A nanobody against shikimate kinase, substitution by substitution

A phenylalanine on a helix of shikimate kinase is the most distinctive residue of this site, with a proline and an isoleucine beside it and a lysine and several acidic side chains nearby. The binder is a nanobody, numbered sequentially along its chain, as is the target. Every structure and outcome here is computed, and none is confirmed by experiment.

Target: MNITLIGMAGAGKSAVGRKIAEILDYQFIDIDRIIAVKDSPQKLIDQFGEKHWLAKEARTVLKLKNISNSIISPGGSIIYSPRAMKFLKNISKIIFLDANPFIIKQRININSRGIIGLKIKSFEEVYDERRPLYKKYADIIIESENKNIAEISREILNLIKYK

Starting nanobody: QVQLQESGGGLVQPGGSLRLSCIASGRTSSIDIMGWFRQVPGKERTFVSGISLSKDRPYYVNSVKGRFTISRDRAKNTVYLQMNSLKPEDTAVYYCAANDPYKPVSYWGQGTQVTVSS

Folding the sequences together gives this model.
């Protein structure tokens, strides 16, 4: 069984994903780290543009063939690619880590995390655009406000064992 | 720079109501979200409620939905938290907070004590 975590930067995808992968003895696949080996996602987006990053993100996801027992953590913009999302739905259970914009801004610097769209939209506008898409693709939605990594991880593990 | 001033805390019996106010002053045009966090001694601050200043969209933690209502008065640069059906577990220092869409820094008030006990 594979699990895909989706949500905004700062929602806790990587930390939760690593914790669940550790507990299940699963592989953790961080799509941003596959793309951005030496440089940050923000630096590569600034250098090569948003369209280039989105294409590379989708292509990297589509190459994940014949994987099992894996936690997949794509970037927050993956939901802009219907083809990548269809692929992920076919190979995994998709879990949306839902956090409000106030909590996300407390956790991260939004201008350095590689958030697509901030050149022409406010963070709130990007958030409002993306949240319906996350909800559309998710099999499970986890509200992450005021929960630590262990609590969110337990909630996910409990929900997936009844499948 | 933005300054936040809370008021309206106090002592109330279980089932009672309080209304918190937060007045923003200074460079307030840069703020996109205002809201409330609360802190019990020895624990981290936790999110309670927030409101988007551009869309008037409220956000609530599940434990307060249906009991608390956040609103704003644009003319007064003030955000309100109406707290109804108060429970002992709502006892905390309540902090007003505000975020700028383009800065990594949040603004915080000094806090107002809310105590719910019989």
């Amino acid at each position: 069984m594979n699990i895909t975590l989706i949500g905004m930067a700062g929602a806790g995808k990587s930390a939760v994903g690593r914790k669940i992968a550790e507990i299940l003895d699963y592989q953790f696949i961080d799509i941003d780290r596959i793309i951005a080996v030496k440089d940050s996602p923000q630096k590569l987006i600034d250098q090569f543009g948003e369209k280039h990053w989105l294409a590379k993100e989708a292509r990297t996801v589509l190459k994940l063939k014949n994987i099992s027992n894996s936690i997949i953590s794509p970037g927050g913009s993956i939901i802009y690619s219907p083809r990548a999302m269809k692929f992920l739905k076919n190979i995994s259970k998709i879990i949306f880590l839902d956090a409000n914009p106030f909590i996300i801004k407390q956790r991260i610097n939004i201008n350095s995390r590689g958030i697509i769209g901030l050149k022409i939209k406010s963070f709130e506008e990007v958030y409002d655009e993306r949240r319906p898409l996350y909800k559309k693709y998710a099999d499970i939605i986890i509200e992450s406000e005021n929960k630590n990594i262990a609590e969110i991880s337990r909630e996910i593990l409990n929900l997936i064992k009844y499948k | 720079q933005v300054q936040l001033q809370e008021s309206g805390g106090g002592l109330v019996q279980p089932g009672g109501s309080l209304r918190l106010s937060c007045i923003a002053s200074g460079r307030t045009s840069s703020i996109d979200i205002m809201g409330w966090f609360r802190q019990v001694p020895g624990k981290e601050r936790t999110f309670v409620s927030g409101i988007s200043l551009s869309k008037d969209r409220p956000y609530y933690v599940n434990s307060v939905k249906g009991r608390f209502t956040i609103s704003r008065d644009r003319a007064k640069n003030t955000v309100y938290l109406q707290m109804n059906s108060l429970k002992p577990e709502d006892t905390a220092v309540y902090y007003c907070a505000a975020n700028d869409p383009y800065k990594p820094v949040s603004y915080w008030g000094q806090g107002t004590q809310v105590t719910v006990s019989s």

At the start, the nanobody's I33, F37, F47, A97 and N99 gather around target F102, while CDR2 faces target E124 and D128. Each candidate is compared with the parent, the best design so far. Substitutions are always in the nanobody.

1. With S52->H, S54->R and R57->L in CDR2, the candidate is predicted to bind worse. In the parent, both serines hydrogen-bond to target E124, and R57 forms a salt bridge with target D128. Larger residues may not fit the serines' places, and leucine cannot pair with a carboxylate, but the model finds no reliable pose to test either idea.

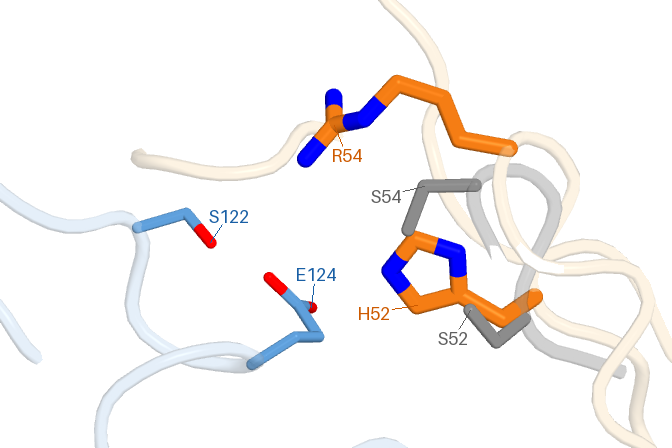
S52->H and S54->R near target S122 and E124, with old side chains gray, new ones orange and target residues blue. Only one of the repeated predictions is pictured each time, with dashes for its possible hydrogen bonds; the discussion ignores those that don't recur across predictions.

2. Combining Y59->F in CDR2 with A97->R and P101->L in CDR3 makes computed binding go down. The parent's Y59 rests on target N100 and P101, A97 meets target F102, and the nanobody's own P101 only grazes the target. Arginine could crowd F102, though the placement is uncertain and no substitution can be singled out.

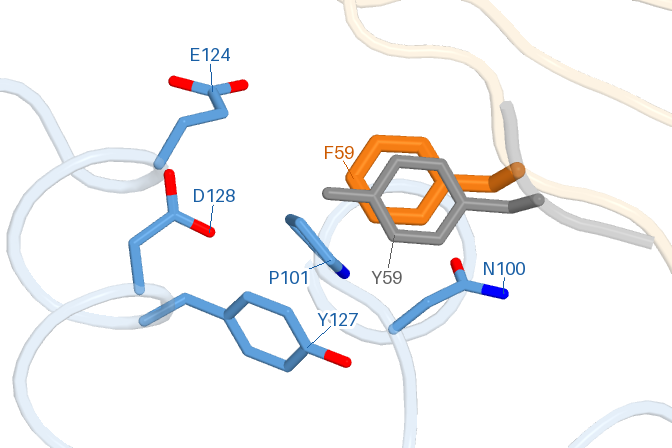
Y59->F with target N100, P101, E124, Y127 and D128.

3. D32->A in CDR1 leaves predicted binding about the same, and the parent stays. Alanine gives up a salt bridge with target K105 but also removes a negative charge near target E124, so the effects may cancel. Elsewhere, the nanobody's S52 and S54 lose their hydrogen bonds to E124, while its Y59 gains contact with target Y127.

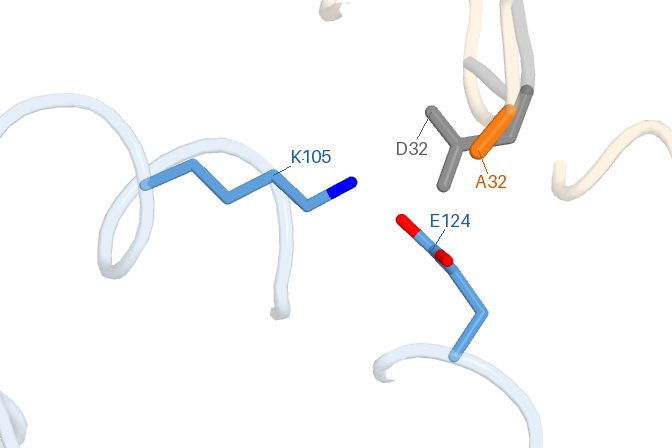
D32->A with target K105 and E124.

4. G50->L and K55->Y, both in CDR2, give a poorer predicted binder. In the parent, G50 just brushes target F102, and K55 lies at the fringe of target E124 and D128. Leucine may be too large for the glycine's space, but without a dependable pose that remains a guess.

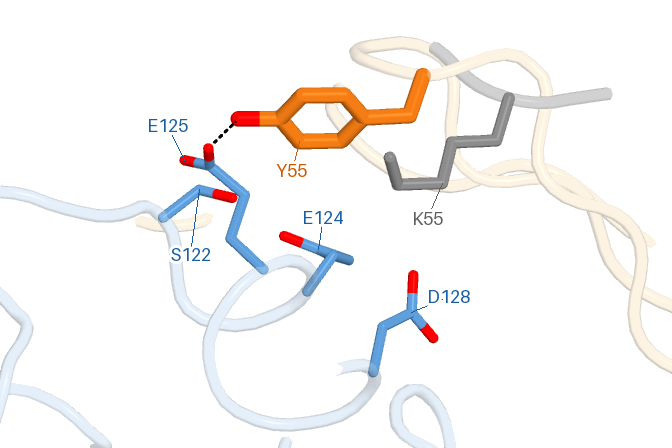
K55->Y with target S122, E124, E125 and D128.

5. The candidate carrying G50->D and, in CDR3, D100->L is less likely to bind, by the model. The original D100 makes only marginal contact with target K105. Aspartate at 50 would put a charge beside the ring of target F102, plausibly a costly place to shed water, though again the model cannot settle on a pose.

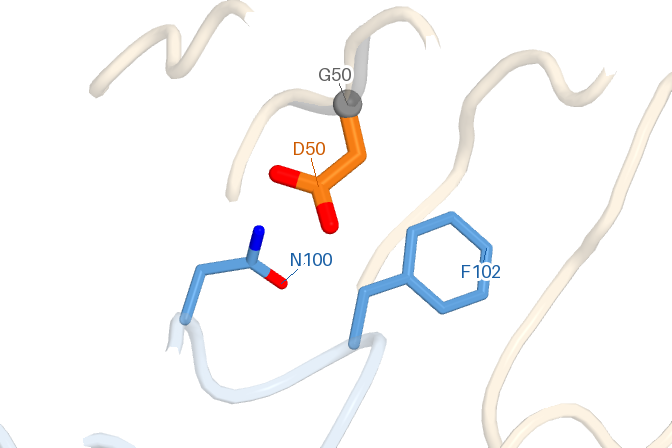
G50->D, laid onto the parent's pose, with target N100 and F102.

6. With I33->F, G50->A and N99->Q, one in each CDR, computed binding goes up sharply. F33 keeps isoleucine's contacts with target P101 and F102 and extends to E124. A50 sets a methyl group against F102, which glycine hardly reached. Q99 stays on that residue and trades a hydrogen bond to target Q106 for one to the F102 backbone. A closer fit around F102 probably outweighs the peripheral contacts lost, though the credit cannot be divided. All three carry forward.

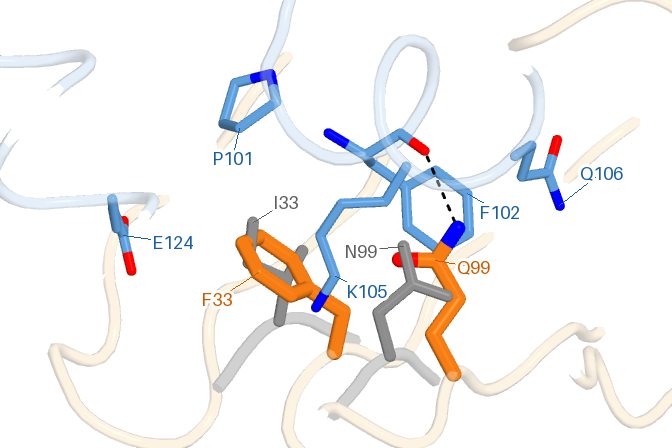
I33->F and N99->Q with target P101, F102, K105, Q106 and E124.

7. S106->T in CDR3 is predicted to bind better and joins the parent. The serine hydrogen-bonds to target Q106, whereas threonine scarcely contacts it, so the local change does not explain the gain. However, the backbones of nanobody D100 and Y102 pick up hydrogen bonds to target K105 and N111, respectively. The branched side chain may steady the loop.

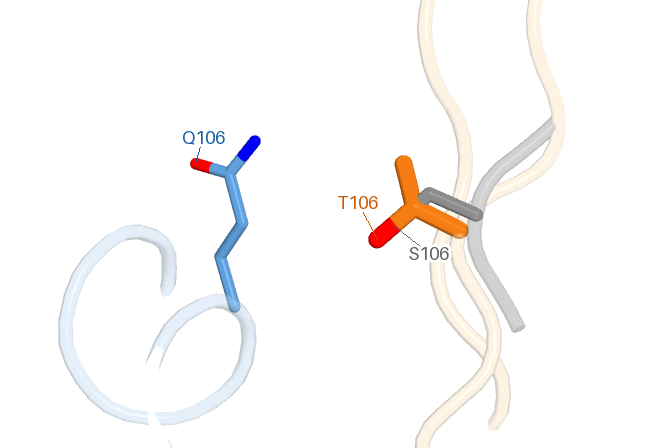
S106->T with target Q106.

8. D32->E yields a poorer predicted binder. The salt bridge with target K105 survives, and the backbone of nanobody P101 gains a hydrogen bond to that residue. But the longer side chain brings its carboxylate close to target E124, and repulsion there is a plausible cost.

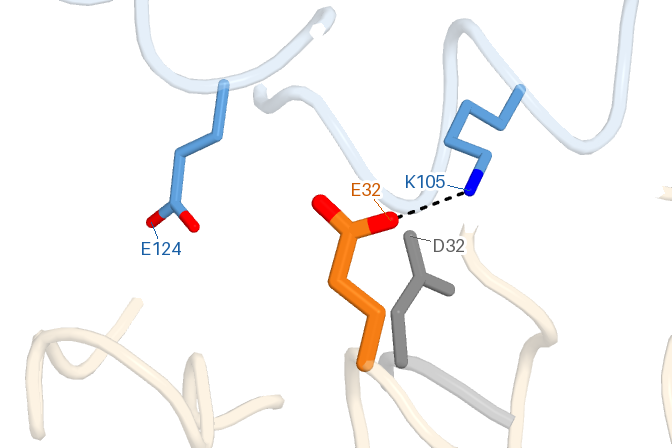
D32->E with target K105 and E124.

9. Together, S52->N, Q99->I and T106->N are predicted to bind much worse. N52 preserves the hydrogen bond to target E124. I99 still leans on target F102 but has no side-chain amide to bond with its backbone, and N106 makes no lasting contact. The nanobody's K55 also swaps its salt bridge from target D128 to E125. The lost backbone bond is a reasonable suspect, but it is not isolated.

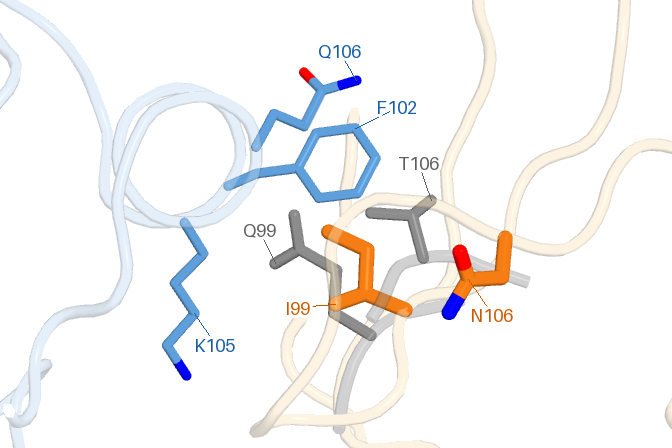
Q99->I and T106->N with target F102, K105 and Q106.

10. When D32->E is paired with Y102->S in CDR3, computed binding goes down. This time E32 loses the salt bridge with target K105, and S102 gives up the backbone hydrogen bond to target N111. Since D32->E alone already lowers predicted binding, the serine's share is unclear.

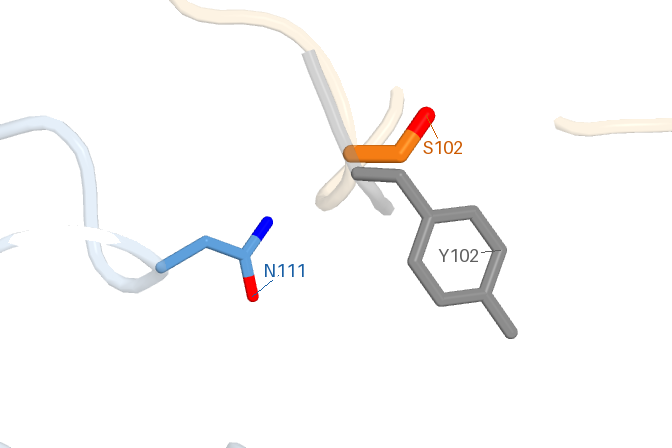
Y102->S with target N111.

11. K55->I with Y102->H makes a far better predicted binder, and both enter the parent. Lysine lies against target E124 and forms a salt bridge with D128; isoleucine instead packs against E124 and E125, presumably on their aliphatic stems. The nanobody's R57 adds packing on target D128, and its S52 shifts from hydrogen bonding to packing with E124. H102 loses the bond to target N111 and holds no stable contact. Snugger CDR2 packing is a plausible explanation, though histidine could contribute indirectly.

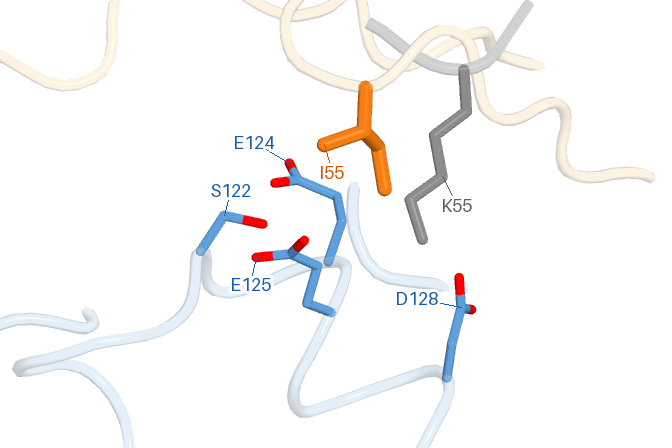
K55->I with target S122, E124, E125 and D128.

12. After F33->Y, the candidate is much less likely to bind, by the model. The ring still contacts target P101, F102, K105 and E124, and the hydroxyl adds a hydrogen bond to E124. Yet the nanobody's S52 and Y59 lose their packing on E124, and I55 leaves target E125. The new bond seems to come at the expense of the CDR2 fit.

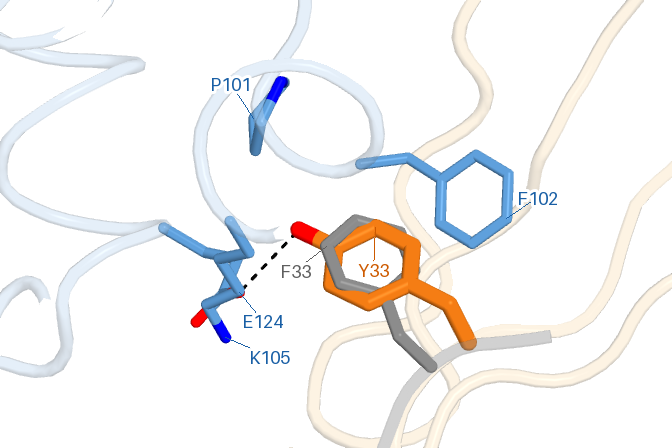
F33->Y with target P101, F102, K105 and E124.

13. Y59->A sends computed binding steeply down. In the parent, this tyrosine spans target P101, E124, Y127 and D128 and hydrogen-bonds to D128, linking the hydrophobic patch to the acidic helix. Alanine can supply neither the broad surface nor the hydroxyl, which probably explains why no convincing pose remains.

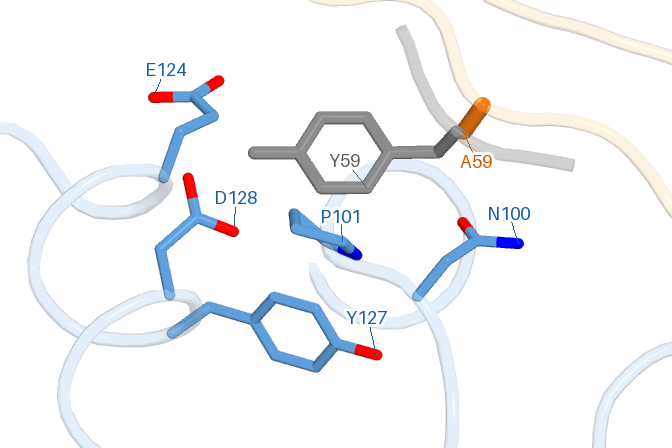
Y59->A with target N100, P101, E124, Y127 and D128.

14. The pair D32->Q and T106->Q is predicted to bind far worse. Q32 reduces the salt bridge with target K105 to a neutral hydrogen bond. In this parent, T106 touches target F102 and hydrogen-bonds to target Q106; its replacement keeps neither contact. The nanobody's Y59 also loses its bond to target D128. Because alanine is tolerated at 32 in the starting design, I suspect position 106, without a candidate to prove it.

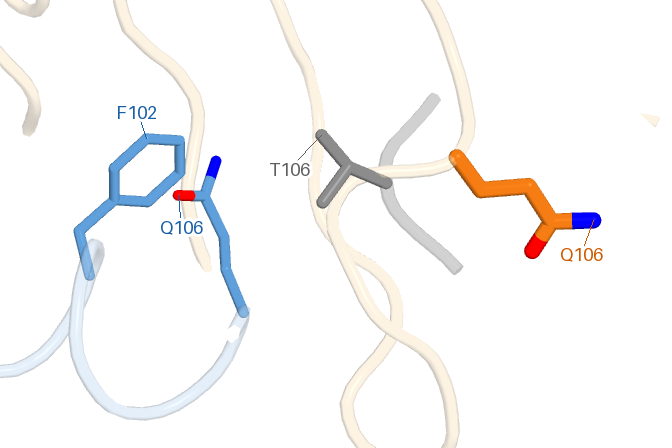
T106->Q with target F102 and Q106.

15. F33->K produces a much poorer predicted binder. Lysine gains a salt bridge with target E124 and still touches F102, but leaves P101. Meanwhile, the nanobody's D32 loses its salt bridge with target K105, and its Y59 loses the hydrogen bond to target D128. A positive charge so near K105 may unsettle the surrounding polar network.

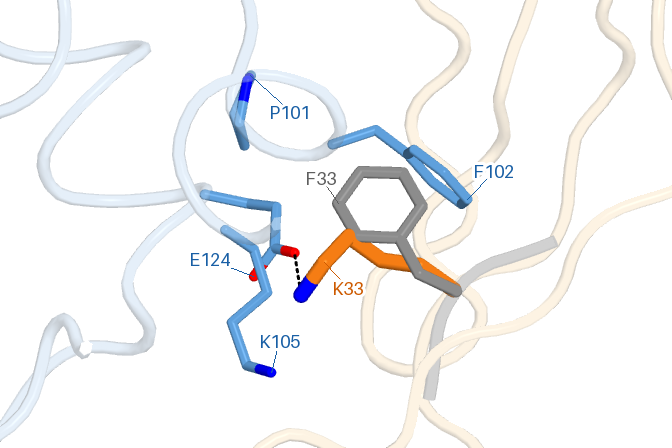
F33->K with target P101, F102, K105 and E124.

16. With F33->S, computed binding holds about level, and the parent keeps phenylalanine. Serine gives up contact with target P101 but still touches F102 and hydrogen-bonds to both K105 and E124. An aromatic ring is therefore not essential in the model. Unlike tyrosine or lysine, serine seems small enough to make polar contacts while leaving its neighbors' interactions intact.

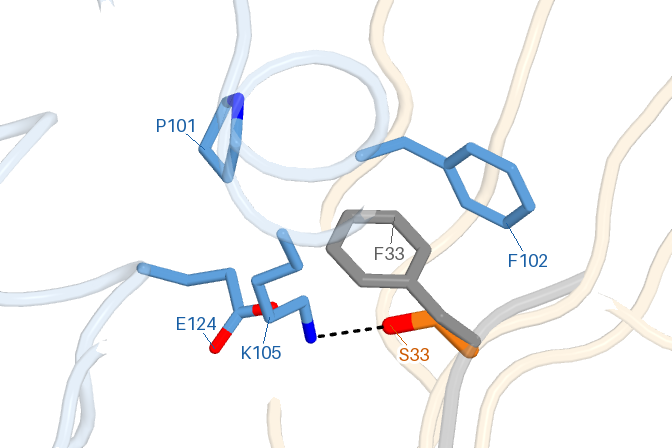
F33->S with target P101, F102, K105 and E124.

17. For F33->L with T106->R, predicted binding falls a long way. Leucine retains target P101 and F102 but no longer reaches K105 or E124. Arginine contacts target F102 and Q106 and hydrogen-bonds to the F102 backbone, while the nanobody's Q99 loses its own bond there and F47 leaves target I103. Arginine may be displacing a better arrangement, though leucine could share the responsibility.

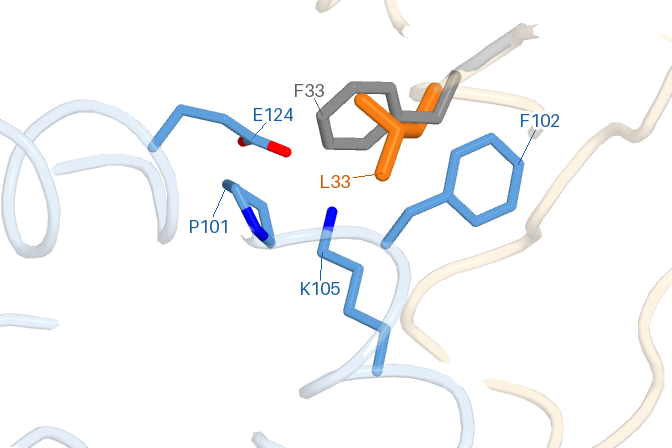
F33->L with target P101, F102, K105 and E124.

The best design overall is candidate 11, which carries I33->F, G50->A, K55->I, N99->Q, Y102->H and S106->T. It has a confidently modelled interface and is predicted to bind far better than the starting nanobody.

Final nanobody: QVQLQESGGGLVQPGGSLRLSCIASGRTSSIDFMGWFRQVPGKERTFVSAISLSIDRPYYVNSVKGRFTISRDRAKNTVYLQMNSLKPEDTAVYYCAAQDPHKPVTYWGQGTQVTVSS

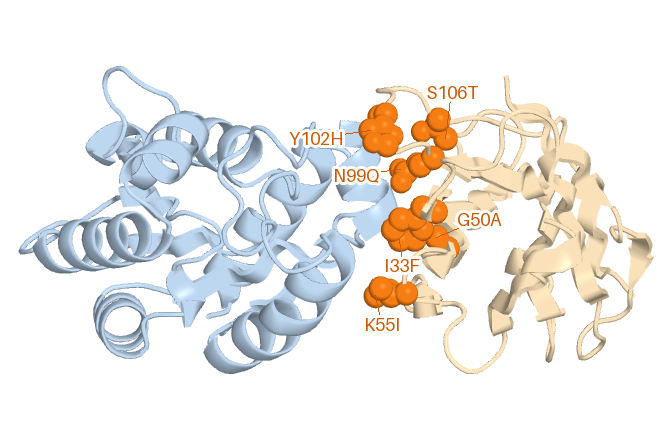
The final complex, with the target pale blue, the nanobody pale orange and side chains that differ from the start as orange spheres.

The predictions favor a close, uncharged enclosure for target F102. The nanobody builds it from F33 and F37, small alanines at 50 and 97, a glutamine at 99 that reaches the target backbone, and a compact threonine at 106. Framework F47 extends the contact over target N100, I103 and E145. Along the target's acidic helix, the favored arrangement is packing by S52 and I55, a salt bridge from R57 to D128, and above all the ring and hydroxyl of Y59. Position 32 suits aspartate over glutamate, and position 33 accepts phenylalanine or serine.

The model disfavors tyrosine or lysine at 33 and truncation of Y59. Leucine or aspartate at 50 and larger residues at 106 also look risky, although they appear only alongside other substitutions. On this surface, a new hydrogen bond or salt bridge is a poor bargain for predicted binding when it disturbs the contacts around it.